Scientist: The target is an IrrE N-terminal-like domain-containing protein from Thermotoga: MINLELGKDFLDRFTKVCEFLRVEPSLDVVVFECESLEEFHEITGMPYHTGGVYHEGVIYTQPLDVLRRKNSLEATILHELLHHVLEMYFDLPRWMEEGVVLAVLGVKPEEVFGYHRDCLLRFMEKVRYEEIPDLVDRYRRSSVERR

The starting design is a 64-residue minibinder: MDYDDEDREDRERRLNRPERRLKAARIIIEDFIRAVEEDGLSPEEAAALLEELIRAVDRVLAPI

The predicted pose of the binder on its target:
Amino acid sequence: MINLELGKDFLDRFTKVCEFLRVEPSLDVVVFECESLEEFHEITGMPYHTGGVYHEGVIYTQPLDVLRRKNSLEATILHELLHHVLEMYFDLPRWMEEGVVLAVLGVKPEEVFGYHRDCLLRFMEKVRYEEIPDLVDRYRRSSVERR
Amino acid sequence: MDYDDEDREDRERRLNRPERRLKAARIIIEDFIRAVEEDGLSPEEAAALLEELIRAVDRVLAPI
């Protein structure tokens, strides 16, 4: 169970996105809060405008008070939590997984930079919103090979 | 940001270092202890939560 208090509105949104993606919601992750922006960069290799990174059951974040001051904590956690559920059920190409996460969250290309923007633009060029559930289902992992 | 496969592999190696995964496992265990001590779980509820704990710890320790 995730080690962060999450509000009802967050959980409702997360549940609705999971329903759209035809996956069961899961909060079986742990938040590893980095002590500084420098530690976050050293651990993850990500630029400072990236608030979090998901990897194998762990969400690594910038200091939570920094994310709160940017008013981006919940958006950061939701973004990484969607990586968690997608990776539980699907074996997607990395660019496609990022595109799906951004698209289902309603992110506009002008709101993101660099790799994220490139993924979103490429994704939107190829995939309409209503096609997303069928698209990801093509990459669904076998239930026999489940953990 | 994965600019190429080498950058992604370097990030994964850093995130898979034992001290990173052990710290994540400690967080999971501390949350379990808090839930048992503060939420008044029955023995049956605590046993079920312990099974979830074991799976979560195994998952975060698997890469090392």

How does it sit?

Colleague: Every structure and binding effect here is computed, not measured. In binder helix 1, Leu15 lies against target Ile43, His55 and Tyr60. In helix 2, Arg21 hydrogen-bonds to target Tyr60 and the backbone of His55 and Glu56, while binder Ile27 covers target Val30 and Phe32. Helix 3 rests its Val60 on target Val58.

Scientist: Does the R20L variant bind more tightly than the start?

Colleague: Yes, it is predicted to bind far more tightly. In helix 2, binder Arg20 touches only target Ile43, whereas leucine also reaches Phe32. A compact nonpolar side chain probably suits this hydrophobic patch better than a charged one. This becomes the best design so far.

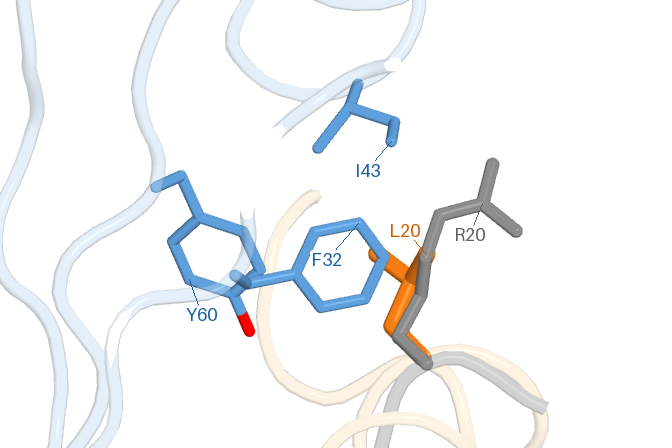
R20L beside target Phe32, Ile43 and Tyr60, with the old side chain gray, the new one orange and target residues blue. Here and below, any dashes link polar atoms that lie close in one sampled model; the text goes by what most predictions agree on, which may be fewer bonds.

Scientist: What does R14I+R59A do to complex formation?

Colleague: It is predicted to be strongly disfavoured, so both edits are dropped. Binder Arg14 lies against target Thr44 and Gly45, and binder Arg59 forms a salt bridge with target Asp28. Alanine cannot keep that bridge, but the variant has no reliable placement, and neither edit can be blamed alone.

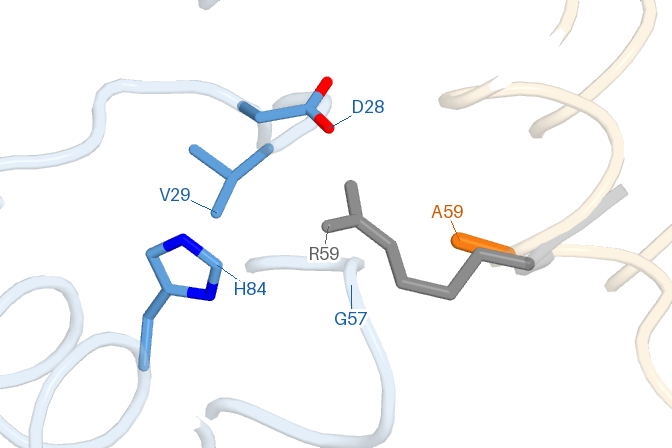
R59A, laid onto the earlier design's pose, near target Asp28, Gly57 and His84.

Scientist: So if I introduce D31L, does binding go down?

Colleague: Yes, predicted binding drops. Binder Asp31 in helix 2 grazes target Asn3, and leucine makes fuller contact, though a polar amide may be a poor partner for it. A salt bridge from binder Arg17 to target Glu42 also disappears.

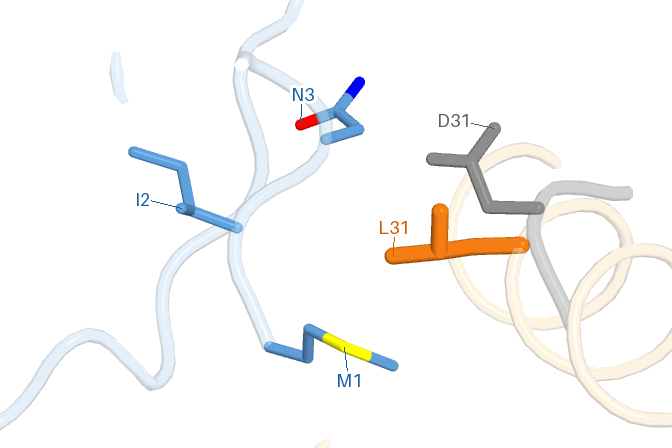
D31L beside target Met1, Ile2 and Asn3.

Scientist: How would you categorise D4W+E12Q?

Colleague: Affinity-neutral in the prediction, so neither is kept. In helix 1, tryptophan exchanges aspartate's hydrogen bonds to target Trp95 and Tyr115 for broader packing that extends to Arg122, perhaps an even trade. Binder Gln12, like the glutamate, only brushes target His55.

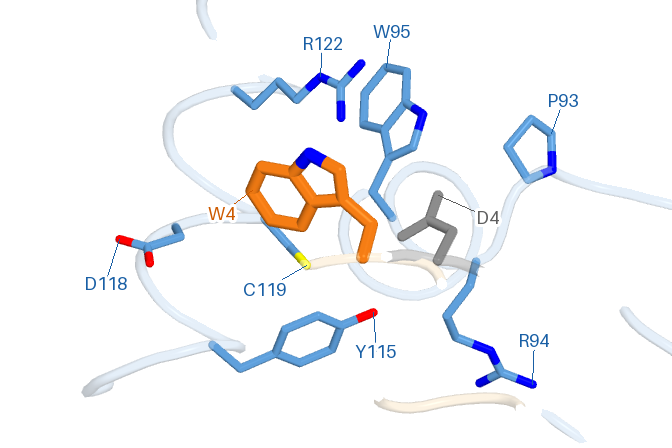
D4W among target Arg94, Trp95, Tyr115, Asp118 and Arg122.

Scientist: Does L15A+V57I bind more tightly than the best design so far?

Colleague: No, predicted binding is far weaker, with no dependable pose. Binder Leu15 nestles among target Ile43, Thr44, His55 and Tyr60, while binder Val57 in helix 3 has no consistent target contact. Lost leucine packing is the likelier cause, although the pair cannot establish that.

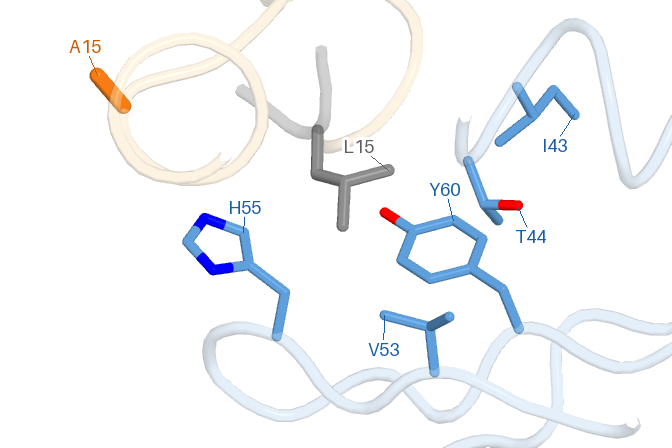
L15A, laid onto the earlier design's pose, among target Ile43, Thr44, His55 and Tyr60.

Scientist: Predict the effect of N16L on complex formation.

Colleague: It is predicted to be disfavoured. Binder Asn16 in helix 1 hydrogen-bonds to target His55, whereas leucine can only lean on it. Neighbouring contacts shift too, but this spot appears to want a polar partner.

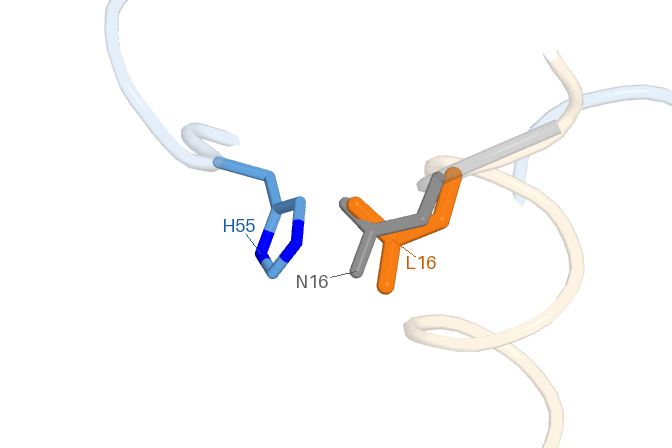
N16L beside target His55.

Scientist: If I introduce L15R, does binding go down?

Colleague: Yes, it is predicted to drop sharply. No trustworthy pose emerges, so the new contacts are unknown. The pocket that leucine fills between target Ile43 and Tyr60 probably cannot accommodate a long side chain whose charge needs water or an acidic partner.

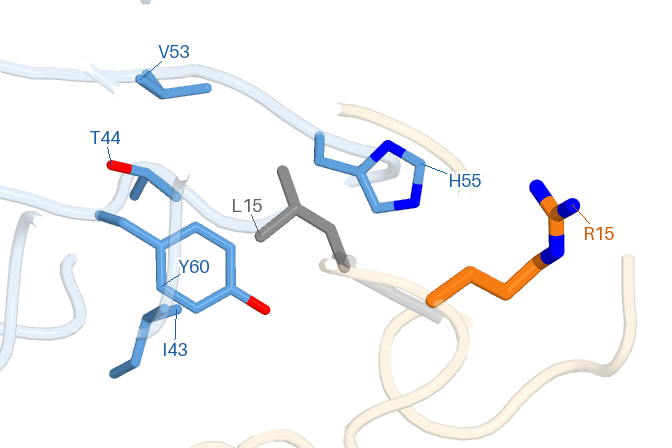
L15R with target Ile43, Thr44, Val53, His55 and Tyr60.

Scientist: Is E12L affinity-enhancing, affinity-reducing or neutral?

Colleague: Affinity-enhancing, as modelled. Binder Glu12 hardly reaches target His55, whereas Leu12 rests against it and hydrogen-bonds to it through the backbone. Binder Asp5 also gains contacts with target Arg94 and Trp95, so the benefit may reflect helix 1 settling differently. E12L is carried forward with R20L.

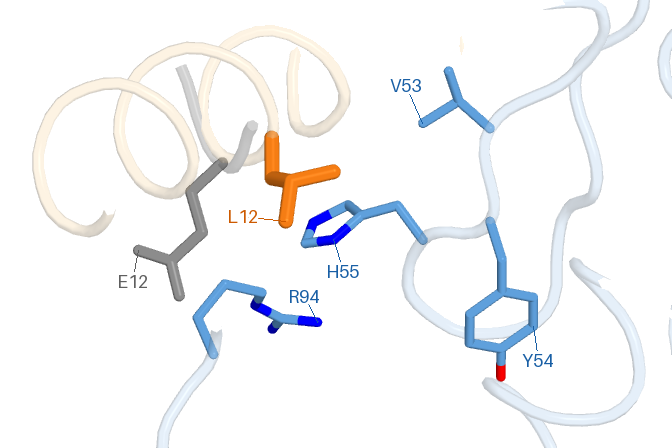
E12L, with the old binder laid onto the new pose, near target Val53, Tyr54, His55 and Arg94.

Scientist: Does R8V tighten binding?

Colleague: No, predicted binding is essentially unchanged, and arginine stays. Valine in helix 1 loses contact with target Met46 but keeps Arg94 and Tyr115. Binder Met1 and Tyr3 also meet target Tyr115, which may compensate.

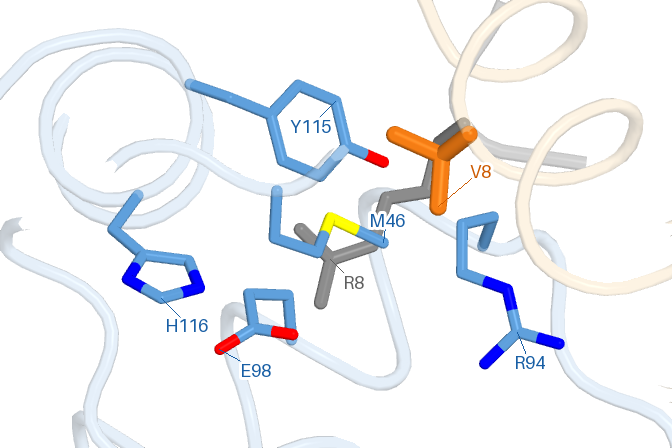
R8V near target Met46, Arg94 and Tyr115.

Scientist: What is the outlook for complex formation with R17W+E52M?

Colleague: It is predicted to be strongly disfavoured. Binder Arg17, in a loop, only skims target Glu42 and Ile43, as binder Glu52 in helix 3 skims target Met1 and Asp28. The variant cannot be placed reliably, and those faint contacts do not explain so large a loss.

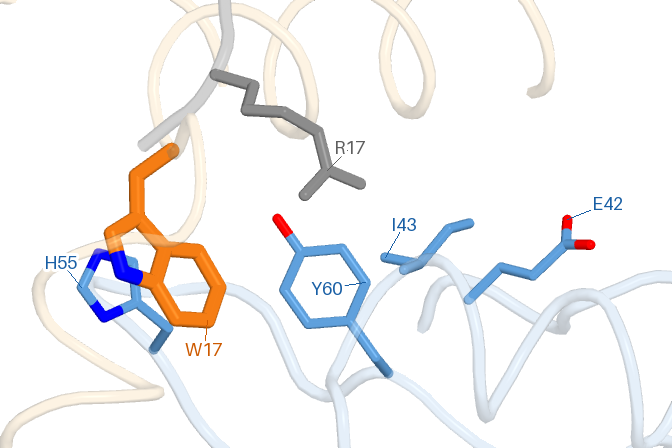
R17W near target Glu42, Ile43, His55 and Tyr60.

Scientist: And with I28A+E52R, does binding go down?

Colleague: No, predicted binding goes up. Binder Ala28 in helix 2 still touches target Val30. Binder Arg52 hydrogen-bonds to the backbone of target Leu27 and forms a salt bridge with Asp28. Binder Arg55 and Arg59 gain bridges to target Asp28 and Glu56, respectively. Replacing a negative charge near an aspartate plausibly helps, though the edits' contributions are not separated. Both join the best design so far.

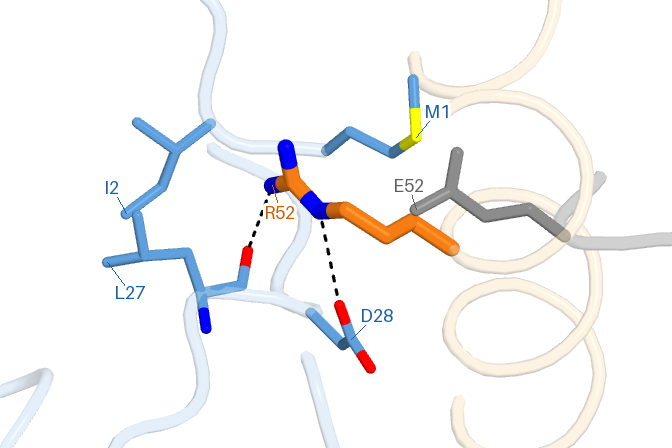
E52R beside target Met1, Ile2, Leu27 and Asp28.

Scientist: Categorise R52Q.

Colleague: Predicted to be affinity-neutral, so arginine stays. Glutamine keeps the hydrogen bond to target Leu27 and the contact with Asp28, but loses the salt bridge. A positive charge here therefore seems dispensable.

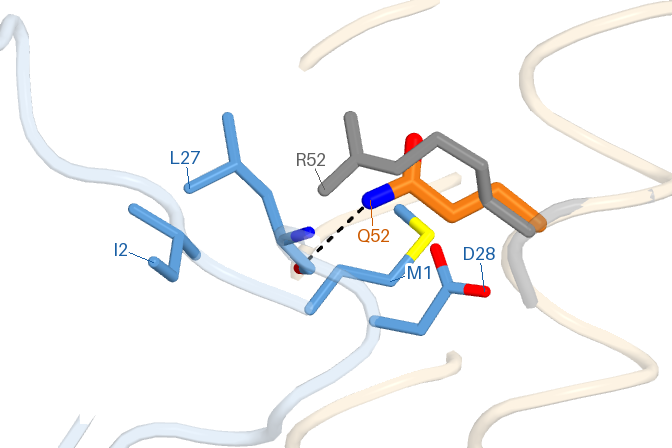
R52Q beside target Leu27 and Asp28.

Scientist: Does A24P+I27K bind more tightly?

Colleague: No, modelled binding is weaker. Proline extends alanine's contact with target Val58 to Phe32 and Tyr60, but lysine gives up isoleucine's hold on target Val30 and Phe32. Lost hydrophobic cover could be responsible, as could proline straining helix 2.

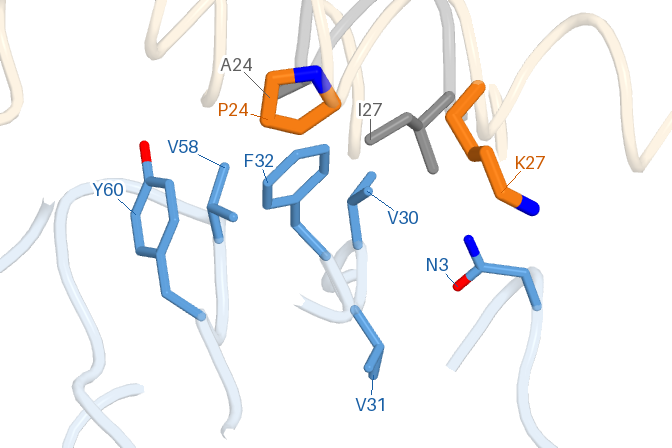
A24P+I27K facing target Val30, Phe32, Val58 and Tyr60.

Scientist: Predict how L15A+R21N affects complex formation.

Colleague: It is predicted to be strongly disfavoured, with no credible pose. Alanine shrinks the side chain in the pocket by target Ile43, and asparagine is probably too short for arginine's hydrogen bonds to target His55, Glu56 and Tyr60. Either edit could account for the loss.

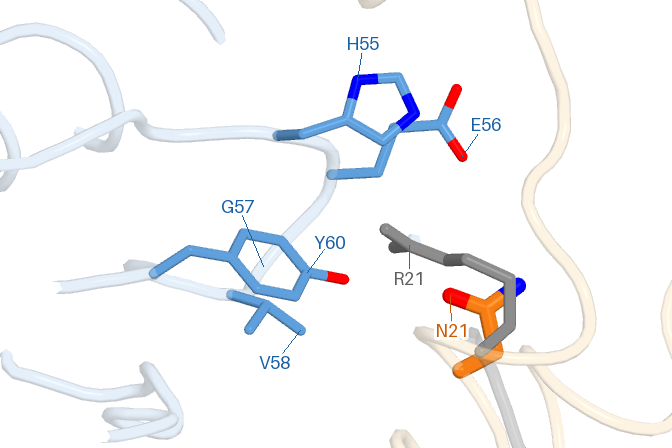
R21N near target His55, Glu56 and Tyr60.

Scientist: If I introduce L12E, does binding go down?

Colleague: No, it holds steady in the prediction. The restored glutamate loses the backbone hydrogen bond but still lies against target His55, while binder Tyr3 gains contacts with target Tyr115. Leucine is retained, though its earlier advantage may depend on the rest of the design.

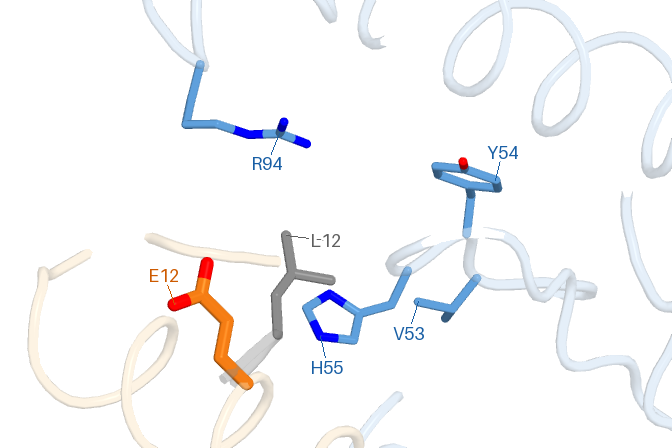
L12E near target Val53, Tyr54, His55 and Arg94.

Scientist: Which category fits D4W alone?

Colleague: Affinity-neutral, as computed, and it is not kept. Both side chains touch target Tyr115. Tryptophan removes a negative charge near target Asp118, but its large ring finds no additional partner.

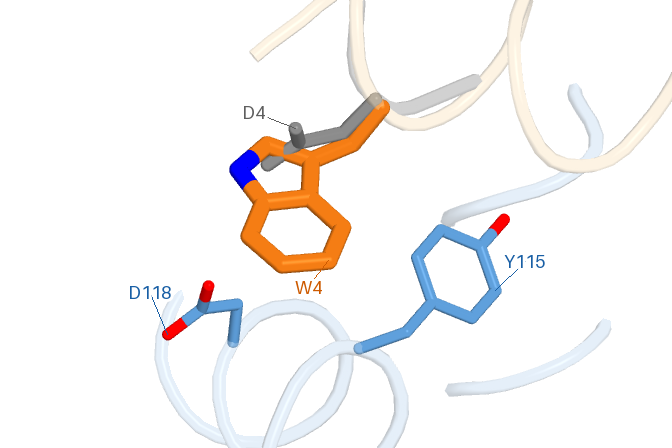
D4W beside target Tyr115 and Asp118.

Scientist: Does R55M bind more tightly than the best design so far?

Colleague: No, predicted binding is about the same, so arginine remains. Methionine in helix 3 loses the salt bridge to target Asp28 and makes no lasting contact. That bridge may add little with binder Arg52 also next to the aspartate.

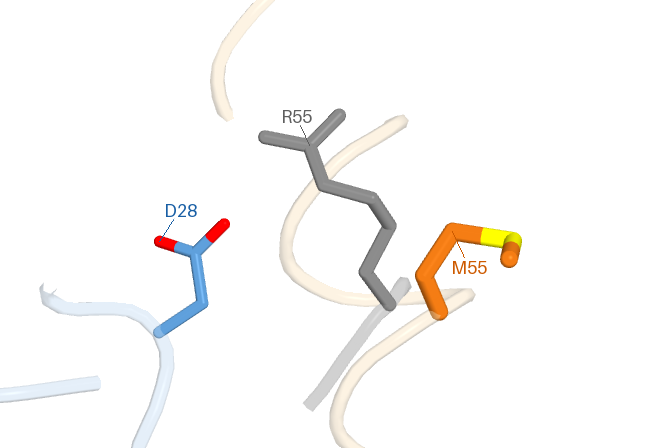
R55M near target Asp28.

Scientist: What happens to complex formation with A56N?

Colleague: It is predicted to be disfavoured. Binder Ala56 in helix 3 lightly touches target Met1, Asp28 and Val30, and asparagine adds only a brush with Val29. Farther away, binder Asp5 loses target Arg94 and Trp95. The local contacts offer no clear explanation, although asparagine generally suits helices less well than alanine.

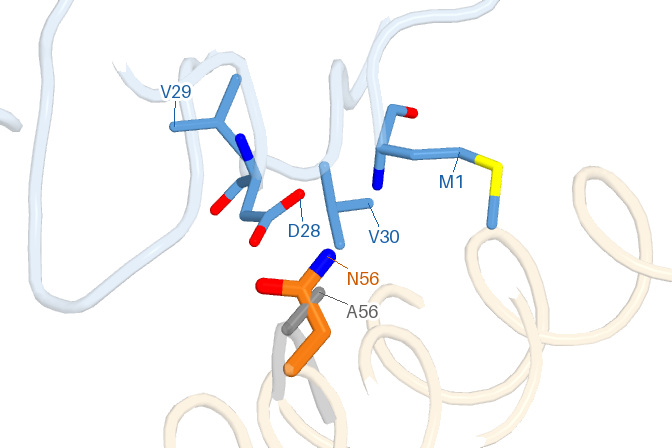
A56N near target Met1, Asp28, Val29 and Val30.

Scientist: So if I introduce R21E, does binding fall?

Colleague: Yes, predicted binding falls steeply. Glutamate loses arginine's hydrogen bonds to target His55, Glu56 and Tyr60, and binder Ala24 and Ala28 lose their packing too. Glutamate is shorter and cannot donate hydrogen bonds to backbone carbonyls, which suggests that arginine anchors helix 2.

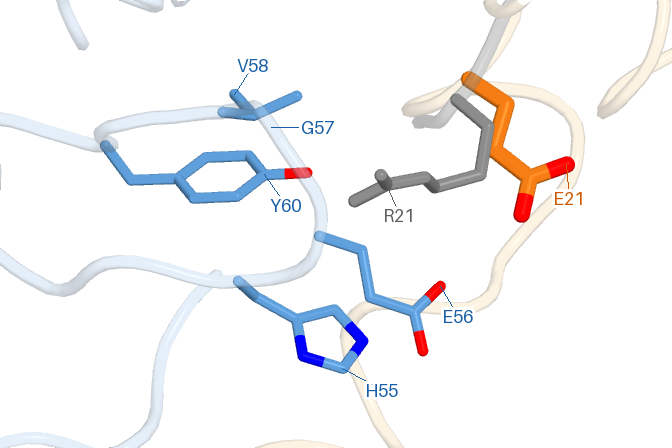
R21E near target His55, Glu56, Val58 and Tyr60.

Scientist: Which design is best overall?

Colleague: The one carrying E12L+R20L+I28A+E52R, predicted to bind far better than the start, with a confidently modelled interface: MDYDDEDREDRLRRLNRPELRLKAARIAIEDFIRAVEEDGLSPEEAAALLERLIRAVDRVLAPI

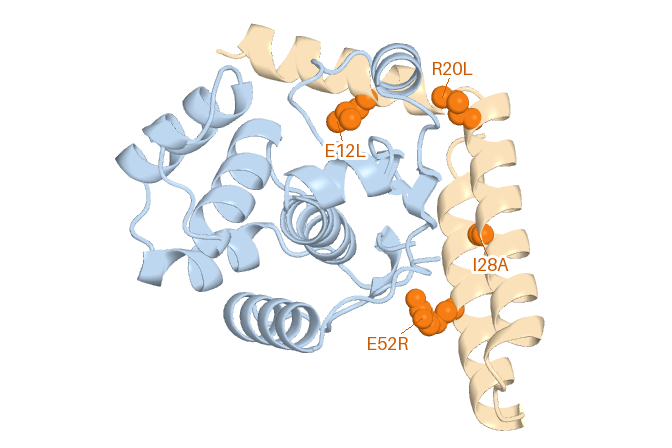
The final complex, with the target pale blue, the binder pale orange and side chains that differ from the start as orange spheres.

Scientist: What does this target want from a binder?

Colleague: The predictions favour a hydrophobic centre: binder Leu15 between target Ile43 and Tyr60, binder Leu20 across target Phe32 and Ile43, and probably binder Ile27 over target Val30 and Phe32. Beside it, they favour hydrogen bonds from binder Asn16 and Arg21 to the region around target His55. Leucine at binder position 12 helps in one setting only. At position 52, arginine or glutamine serves about equally well to reach the backbone of target Leu27, and binder positions 4, 8 and 55 tolerate the replacements tried.

The predictions argue against arginine at binder position 15, glutamate at 21, asparagine at 56, and leucine at 16 or 31, where it faces polar target residues.